Binding a hydrophobic patch bordered by arginines on a DDE-type integrase

The chemical problem at this site is its mixed character. The target, a DDE-type integrase/transposase/recombinase from Actinomycetes, offers methionine and valine side chains on its strands, bordered by arginines, polar loops and a helix. A binder has to cover the greasy part while leaving the nearby charges and backbone groups with partners or water. All structures and binding effects described here are inferred by computation, not observed.

The target sequence is: TQASTMLAVDFFHVDCAITLQRLYCFFVIEVGSRSVHILGVTSHPDGPWTTQQIRNLLLDLGDRTADFQVLVRDRAGQFTASFDAVLADAGITTVRIPPRTPRANAYAERFVRTVRTEATDRMLIFGERHLRTVLAEY

The starting binder, a 93-residue miniprotein, is: ENYAIVKLPDGSVVLVDRADNVPNILLQRPDGSSNAFAVDLDARDVEIERATLDPERGEVLVLVRYRRDGRTVNELLRVSVERGELLSREVVQ

In silico complex, binder last:
């Protein structure tokens, strides 16, 4: 099938206990295998940060980068032209899913629901290091 | 889960996905504009078998397989790349 050539990315957030600091978790799913990679956690997911996380992913994938043809993302502002350009240089075309169309991002939504049900909704998160530790075990 | 992806020479991408046994087709053009639509097959167990480009006609051909009335049906969907819409559907055997 062609599902093995597709990546999907998204963010979810957690509000920390006490401080109420909002933390954003950036992740990617290999749609074919449903394998998930946590790309990073930050309180400020801006364009440069987001682009750097995808650069790091491509380095980690190494030769496997060539296996992927498409990365699916939403239209959030942190996905800048630089983000798309880094992927294009690696041979990966970005696709921006409109809100009311194909549910390729359903895997991201399912992942978020699972993480919330099994981890972040069942405990208080006190900071970025704590969240990273929780997500690493997941 | 079966998806189909067709990258066109001009940089357009056709992504075919299914949700609740309904094929969804998204066409994204190089300028980032897109069209999307669903094709209700009134069927169960829908699989996206393959999608391919017919460059001479500027069409993407999507082969779907599903079950209806206890039978397996194969259907060919023709999608216009230029217009971003379904041109025809034809049951094939």
């Amino acid at each position: 099938t062609q599902a093995s050539t597709m990546l999907a990315v998204d963010f979810f957030h957690v509000d920390c206990a006490i401080t109420l600091q909002r933390l954003y978790c950036f992740f990617v799913i290999e749609v074919g295998s449903r394998s998930v990679h946590i790309l990073g956690v930050t309180s400020h997911p801006d364009g440069p940060w987001t682009t750097q996380q995808i650069r790091n992913l491509l380095l980690d994938l190494g030769d496997r980068t060539a296996d992927f043809q498409v990365l699916v993302r939403d239209r959030a502002g942190q996905f800048t032209a630089s983000f798309d350009a880094v992927l294009a240089d690696a041979g990966i075309t970005t696709v921006r899913i409109p809100p009311r169309t194909p549910r390729a991002n359903a895997y991201a939504e399912r992942f978020v629901r699972t993480v919330r049900t099994e981890a972040t909704d069942r405990m208080l998160i006190f900071g970025e290091r704590h969240l990273r530790t929780v997500l690493a075990e997941y | 889960e079966n998806y189909a992806i067709v990258k066109l020479p001009d940089g357009s991408v056709v992504l075919v996905d299914r949700a609740d046994n309904v094929p969804n087709i998204l066409l994204q053009r190089p300028d980032g504009s897109s069209n999307a639509f669903a094709v209700d097959l009134d069927a169960r167990d829908v699989e996206i078998e393959r999608a391919t480009l017919d460059p001479e006609r500027g069409e993407v051909l999507v082969l779907v397989r599903y079950r209806r009335d206890g039978r397996t049906v194969n259907e060919l969907l023709r999608v216009s790349v230029e217009r971003g819409e379904l041109l025809s559907r034809e049951v094939v055997q």

In the starting model, binder Y3, I5, V13, L15 and L26 cover a patch that includes target M6, V70 and V95, while binder E1 and D20 pair with target R34 and R103. Each trial is compared with the reference, the best design so far, beginning with this one.

The first trial, E1Q, is predicted to be tolerated, and the reference stands. The neutral amide gives up the salt bridge to target R34 and finds no lasting partner, while binder K7 picks up target Q69. That ion pair seems dispensable in this setting.

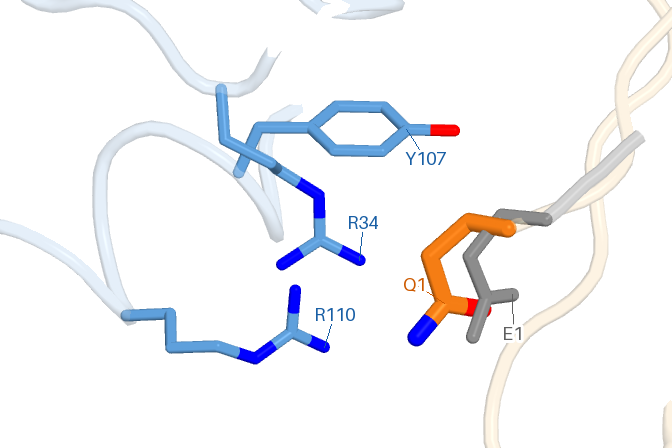
E1Q near target R34, Y107 and R110, with the old side chain gray, the new one orange and target residues blue. These views use one predicted model apiece and draw its polar contacts as dashes; some don't hold up in repeat predictions, and the text doesn't count them.

I5H+Q28Y is predicted to be damaging. Binder I5 lies against target M6 and V70, and binder Q28 hydrogen-bonds to the backbone of target T94 and R96. With both replaced, no reliable binding mode emerges. A polar ring may suit the greasy patch poorly, or tyrosine may crowd the target strand.

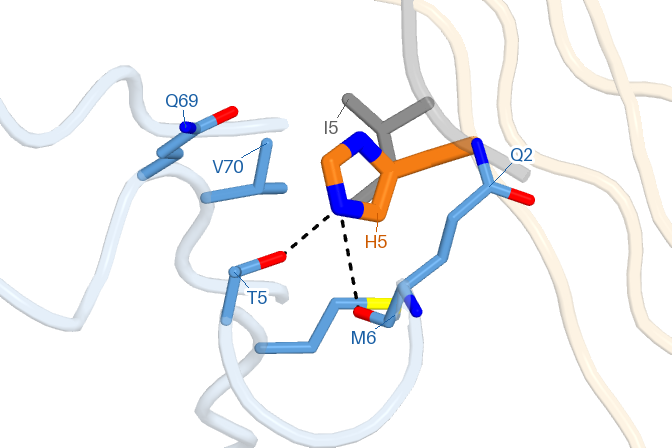
I5H beside target M6, Q69 and V70.

For I5M+L15I+Q28M, the prediction is also damaging. The complex cannot be placed with confidence, although positions 5 and 15, both on target M6 in the reference, stay nonpolar. Shape may matter as well as hydrophobicity, but the methionine at 28 could equally be responsible.

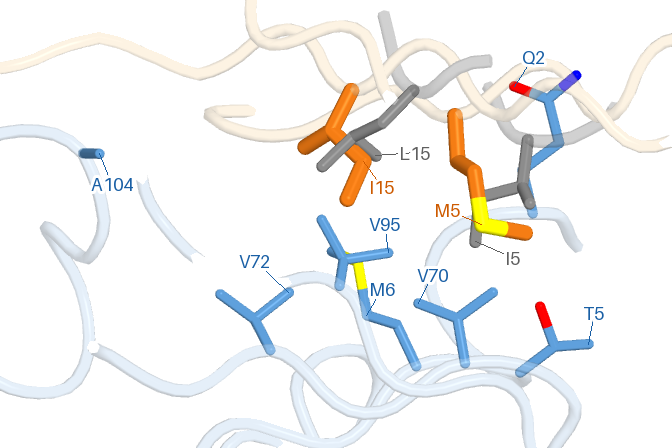
I5M and L15I among target M6, V70, V72 and V95.

D17L+A36V is predicted to be advantageous and becomes the reference. The aspartate only grazes target R103 and A104, whereas leucine settles against target M6, A104 and Y107, plausibly filling a nonpolar space between strand and helix. Valine keeps the alanine's contact with target T101, and binder K7 gains target Q69. The leucine is the more visible change, though neither substitution is isolated.

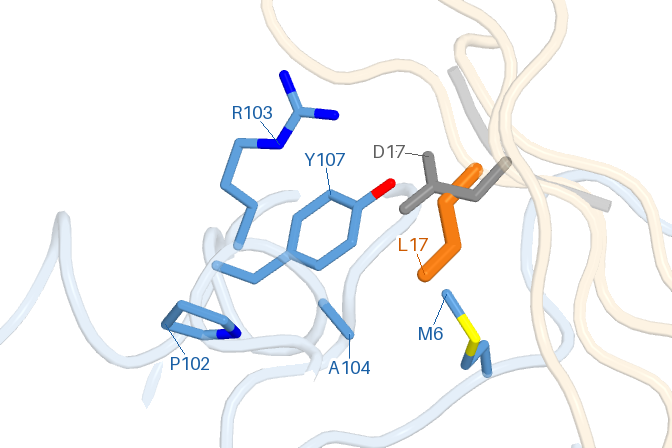
D17L with target M6, R103, A104 and Y107.

K7Y is predicted to be severely damaging. The lysine hydrogen-bonds to target T93 and the backbone of target Q69 and G91; with tyrosine, the model finds no convincing complex. A rigid ring probably fits badly where a slender, flexible chain reaches among polar groups.

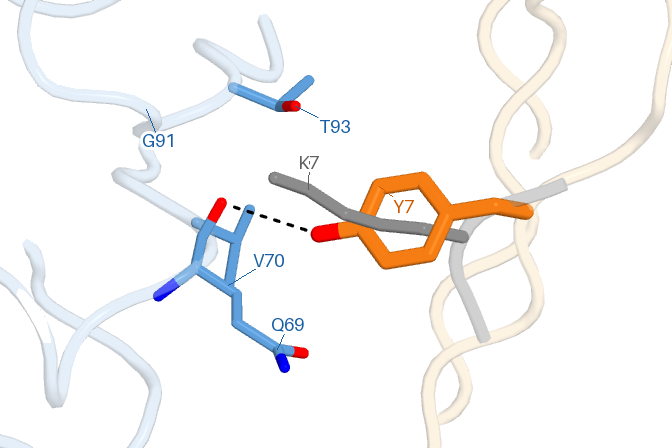
K7Y near target Q69, G91 and T93.

With L17K, the predicted effect is strongly damaging. The leucine's seat on target M6, A104 and Y107 gives way to an uncertain arrangement of the two proteins. Burying a charge there is probably costly, which also fits the earlier gain when aspartate was replaced.

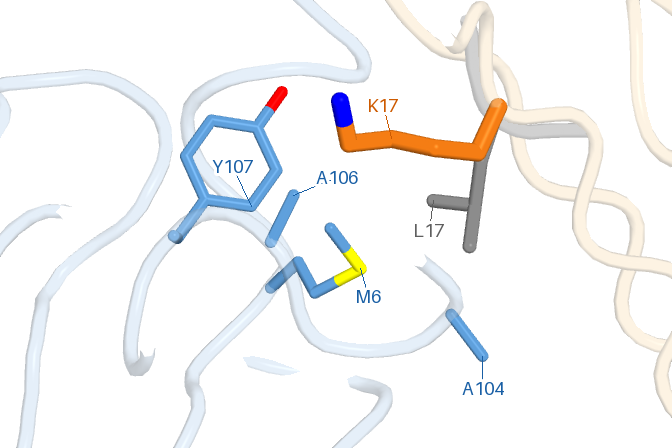
L17K with target M6, A104 and Y107.

E1F+L15F comes out as damaging in the prediction. Binder position 1, unengaged in this reference, now touches target V31 and Y107, and F15 extends from target M6 to V70, V72 and V95. Meanwhile binder Y3 shifts toward target V70, losing V31 and its hydrogen bonds to the target backbone. The added bulk may displace more than it contributes.

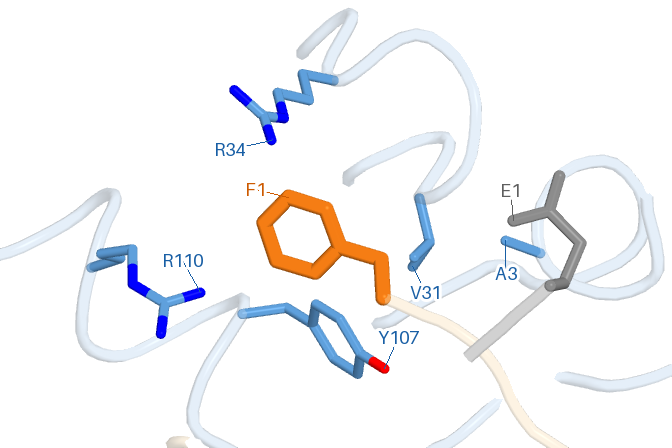
E1F near target V31, R34 and Y107, with the old binder overlaid on the new pose.

A19L is predicted to be tolerated, leaving the reference unchanged. Alanine rests on target R103, while leucine merely brushes R103 and A104, and binder V36 gains target P98. The larger side chain apparently finds little to grip in this arrangement.

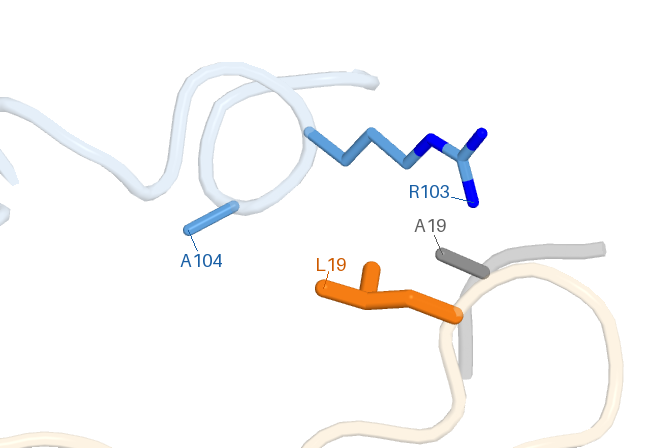
A19L beside target R103 and A104.

The combination A4L+A19L+Q28G is predicted to be advantageous, and all three substitutions are carried forward. This time L19 moves from target R103 onto A106 and Y107. The previously unengaged position 4 just reaches target T1, and G28 forfeits the glutamine's hydrogen bonds to target T94 and R96. Binder L15 gains target V70 and the backbone of binder G32 bonds to target R75, while binder D20 loses its salt bridge. Since A19L alone made no difference, its companions seem necessary, perhaps because removing the side chain at 28 lets the sheet reseat.

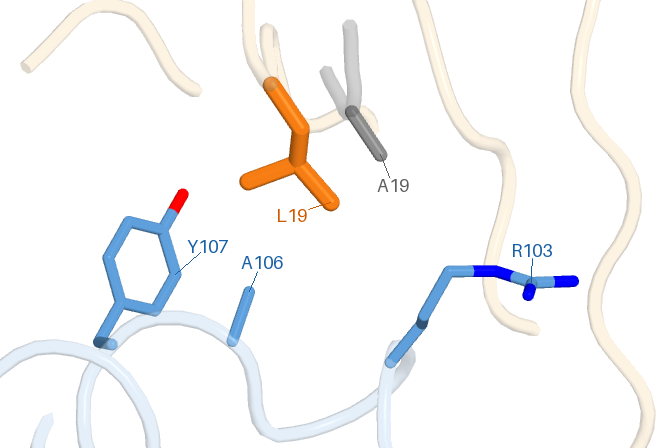
A19L with target R103, A106 and Y107.

E1Q+L15I+V81T is predicted to be damaging. In this reference, binder E1 pairs with target R34 and R110 and lies on V31 and Y107; glutamine only skims target Q2. Isoleucine at 15 keeps target M6 but loses V70, binder K7 loses hydrogen bonds, and position 81 stays off the interface. The glutamate may matter more now than in the first trial, but the loss could also come from the other substitutions.

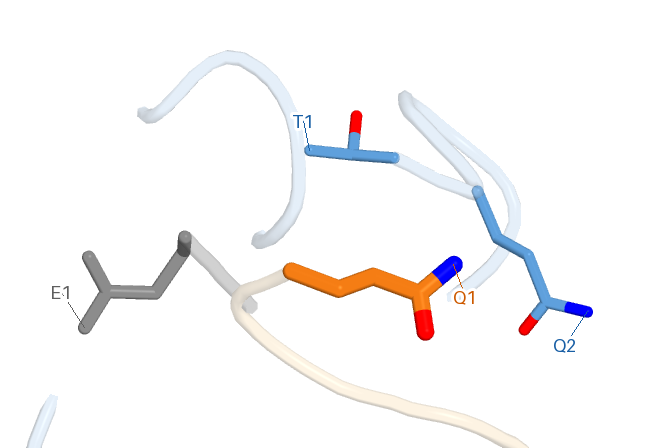
E1Q near target T1 and Q2, with the old binder overlaid on the new pose.

The prediction for N2D is damaging. Where asparagine has no regular partner, aspartate pairs with target R34, and binder D20 gains target R110, while binder E1 slips off target V31. Adjacent acids may compete for the same arginine; in any case, extra salt bridges do not guarantee a better design.

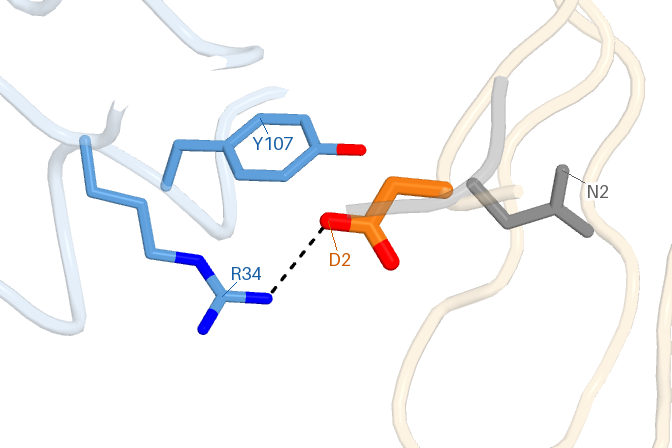
N2D near target R34 and Y107.

I5W+V13T+G32D is predicted to be damaging. The binder docks differently: position 5 moves from target V70 to T93, position 13 loses target T93 and V95, and the backbone at 32 trades target R75 for R96. Added bulk, polarity and charge arrive together, so the shift cannot be assigned to any one.

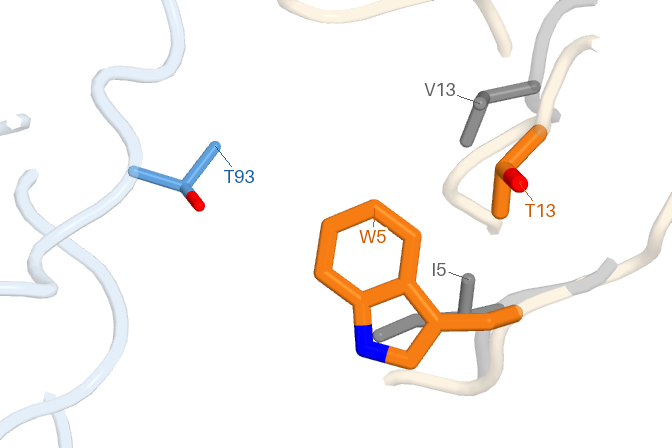
I5W and V13T near target T93, with the old binder overlaid on the new pose.

R18Q+P23A is predicted to be highly damaging. No dependable complex results, although binder R18 only grazes target Y107 and P23 has no consistent contact. Direct contacts do not explain this; an effect on the binder's own shape is possible.

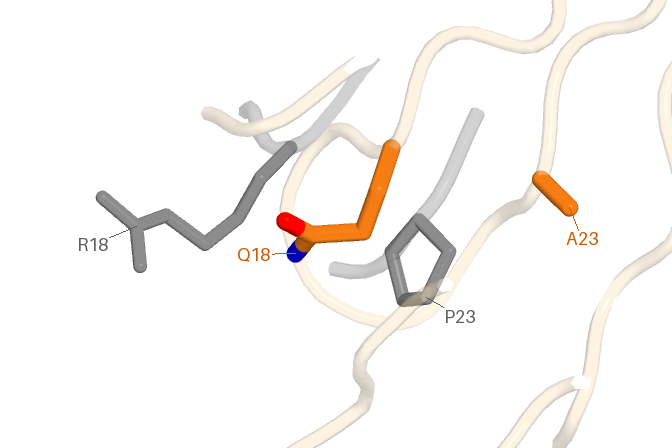
R18Q and P23A, with no target residue close enough to draw.

For S33L, the predicted outcome is severely damaging. The serine sits at the fringe of target R75, and leucine leaves the binding mode unresolved. A larger, nonpolar group may disturb the neighbouring hydrogen bond from binder G32 to that arginine.

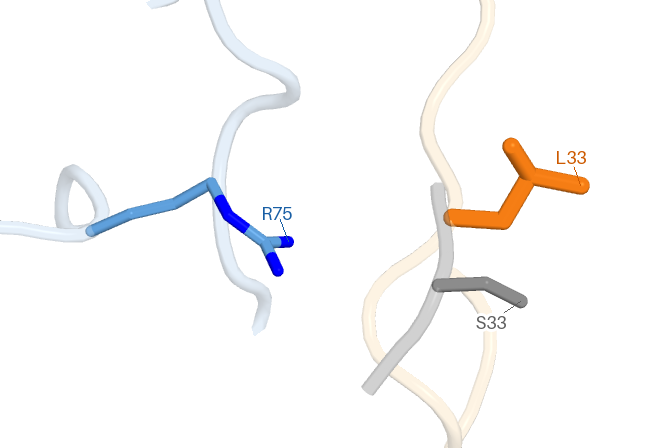
S33L beside target R75.

Y3A is predicted to be advantageous and gives the new reference. The tyrosine lies on target M6, V31 and G32 and hydrogen-bonds to the backbone of target S4 and M6. With alanine, the binder's main chain at positions 1, 3 and 5 bonds to target T1 and Q2 instead, and binder A3 touches target A3. Removing the ring seems to let the target's N-terminal segment lie along the binder's first strand. Binder K7 loses its bonds to target Q69 and T93, so these are apparently not essential.

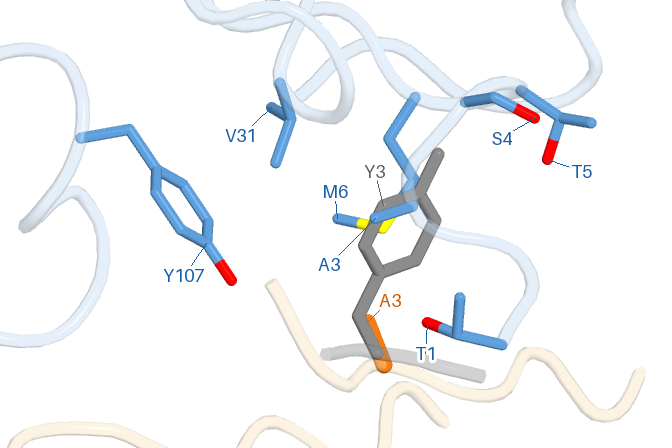
Y3A with target T1, A3, M6 and V31.

On its own, R18Q is predicted to be strongly damaging. Neither side chain holds a target contact, yet binder E1, L4 and L19 lose touch with target V31, T1 and Y107, respectively. The arginine may support the binder's conformation indirectly, and its loss could suffice to explain the result with P23A.

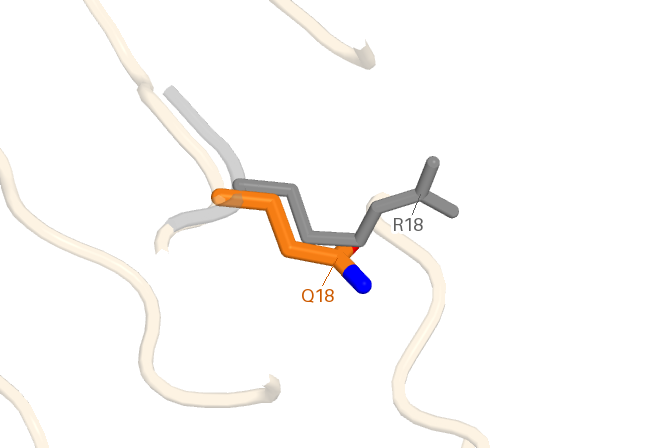
R18Q, with no target residue close enough to draw.

V36F is predicted to be advantageous and is retained. Valine touches target P98 and T101; phenylalanine keeps both and extends to R103 and A104, plausibly filling the corner between loop and helix. Binder L26 trades target P98 for V72 and I97, and binder S34 bonds to the backbone of target I97, though binder L15 loses target V95.

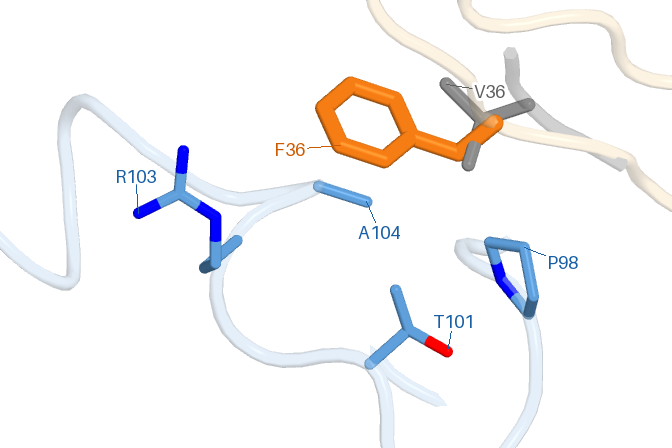
V36F among target P98, T101, R103 and A104.

This last design is the best overall. It differs from the start by Y3A+A4L+D17L+A19L+Q28G+A36F and is predicted to bind far better, with a confidently modelled interface.

Its sequence is: ENALIVKLPDGSVVLVLRLDNVPNILLGRPDGSSNFFAVDLDARDVEIERATLDPERGEVLVLVRYRRDGRTVNELLRVSVERGELLSREVVQ

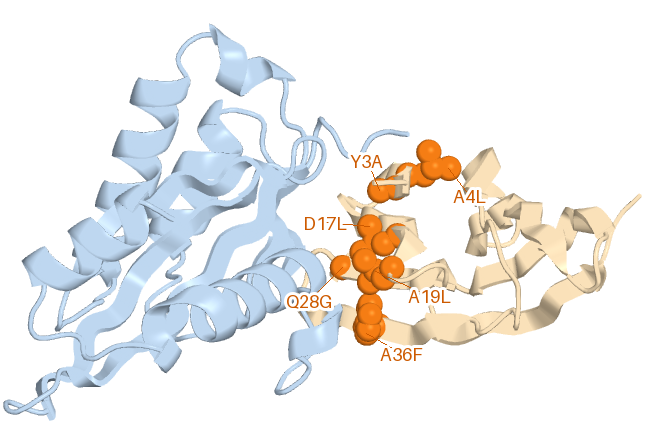
The final complex, with the target pale blue, the binder pale orange and side chains that differ from the start as orange spheres.

For this target, the predictions favor a nonpolar sheet face with polar edges. Binder I5, V13, L15, L17 and L26 cover target M6, V70, V72, V95 and I97 with aliphatic side chains, while L19 meets the helix and an aromatic ring at 36 lies over target P98 to A104. Alanine at 3 accommodates backbone pairing with the target's N-terminus, and glycine at 28 is favored, though only tested in combination. At the edges, binder E1 faces target R34 and R110, and binder G32 and S34 hydrogen-bond to target R75. The predictions favor keeping K7, R18 and S33, and argue against a charge at 17, another acid at 2, and tyrosine at 7 or leucine at 33. Rings at 5 or 15 also look unpromising, though they were never tried alone.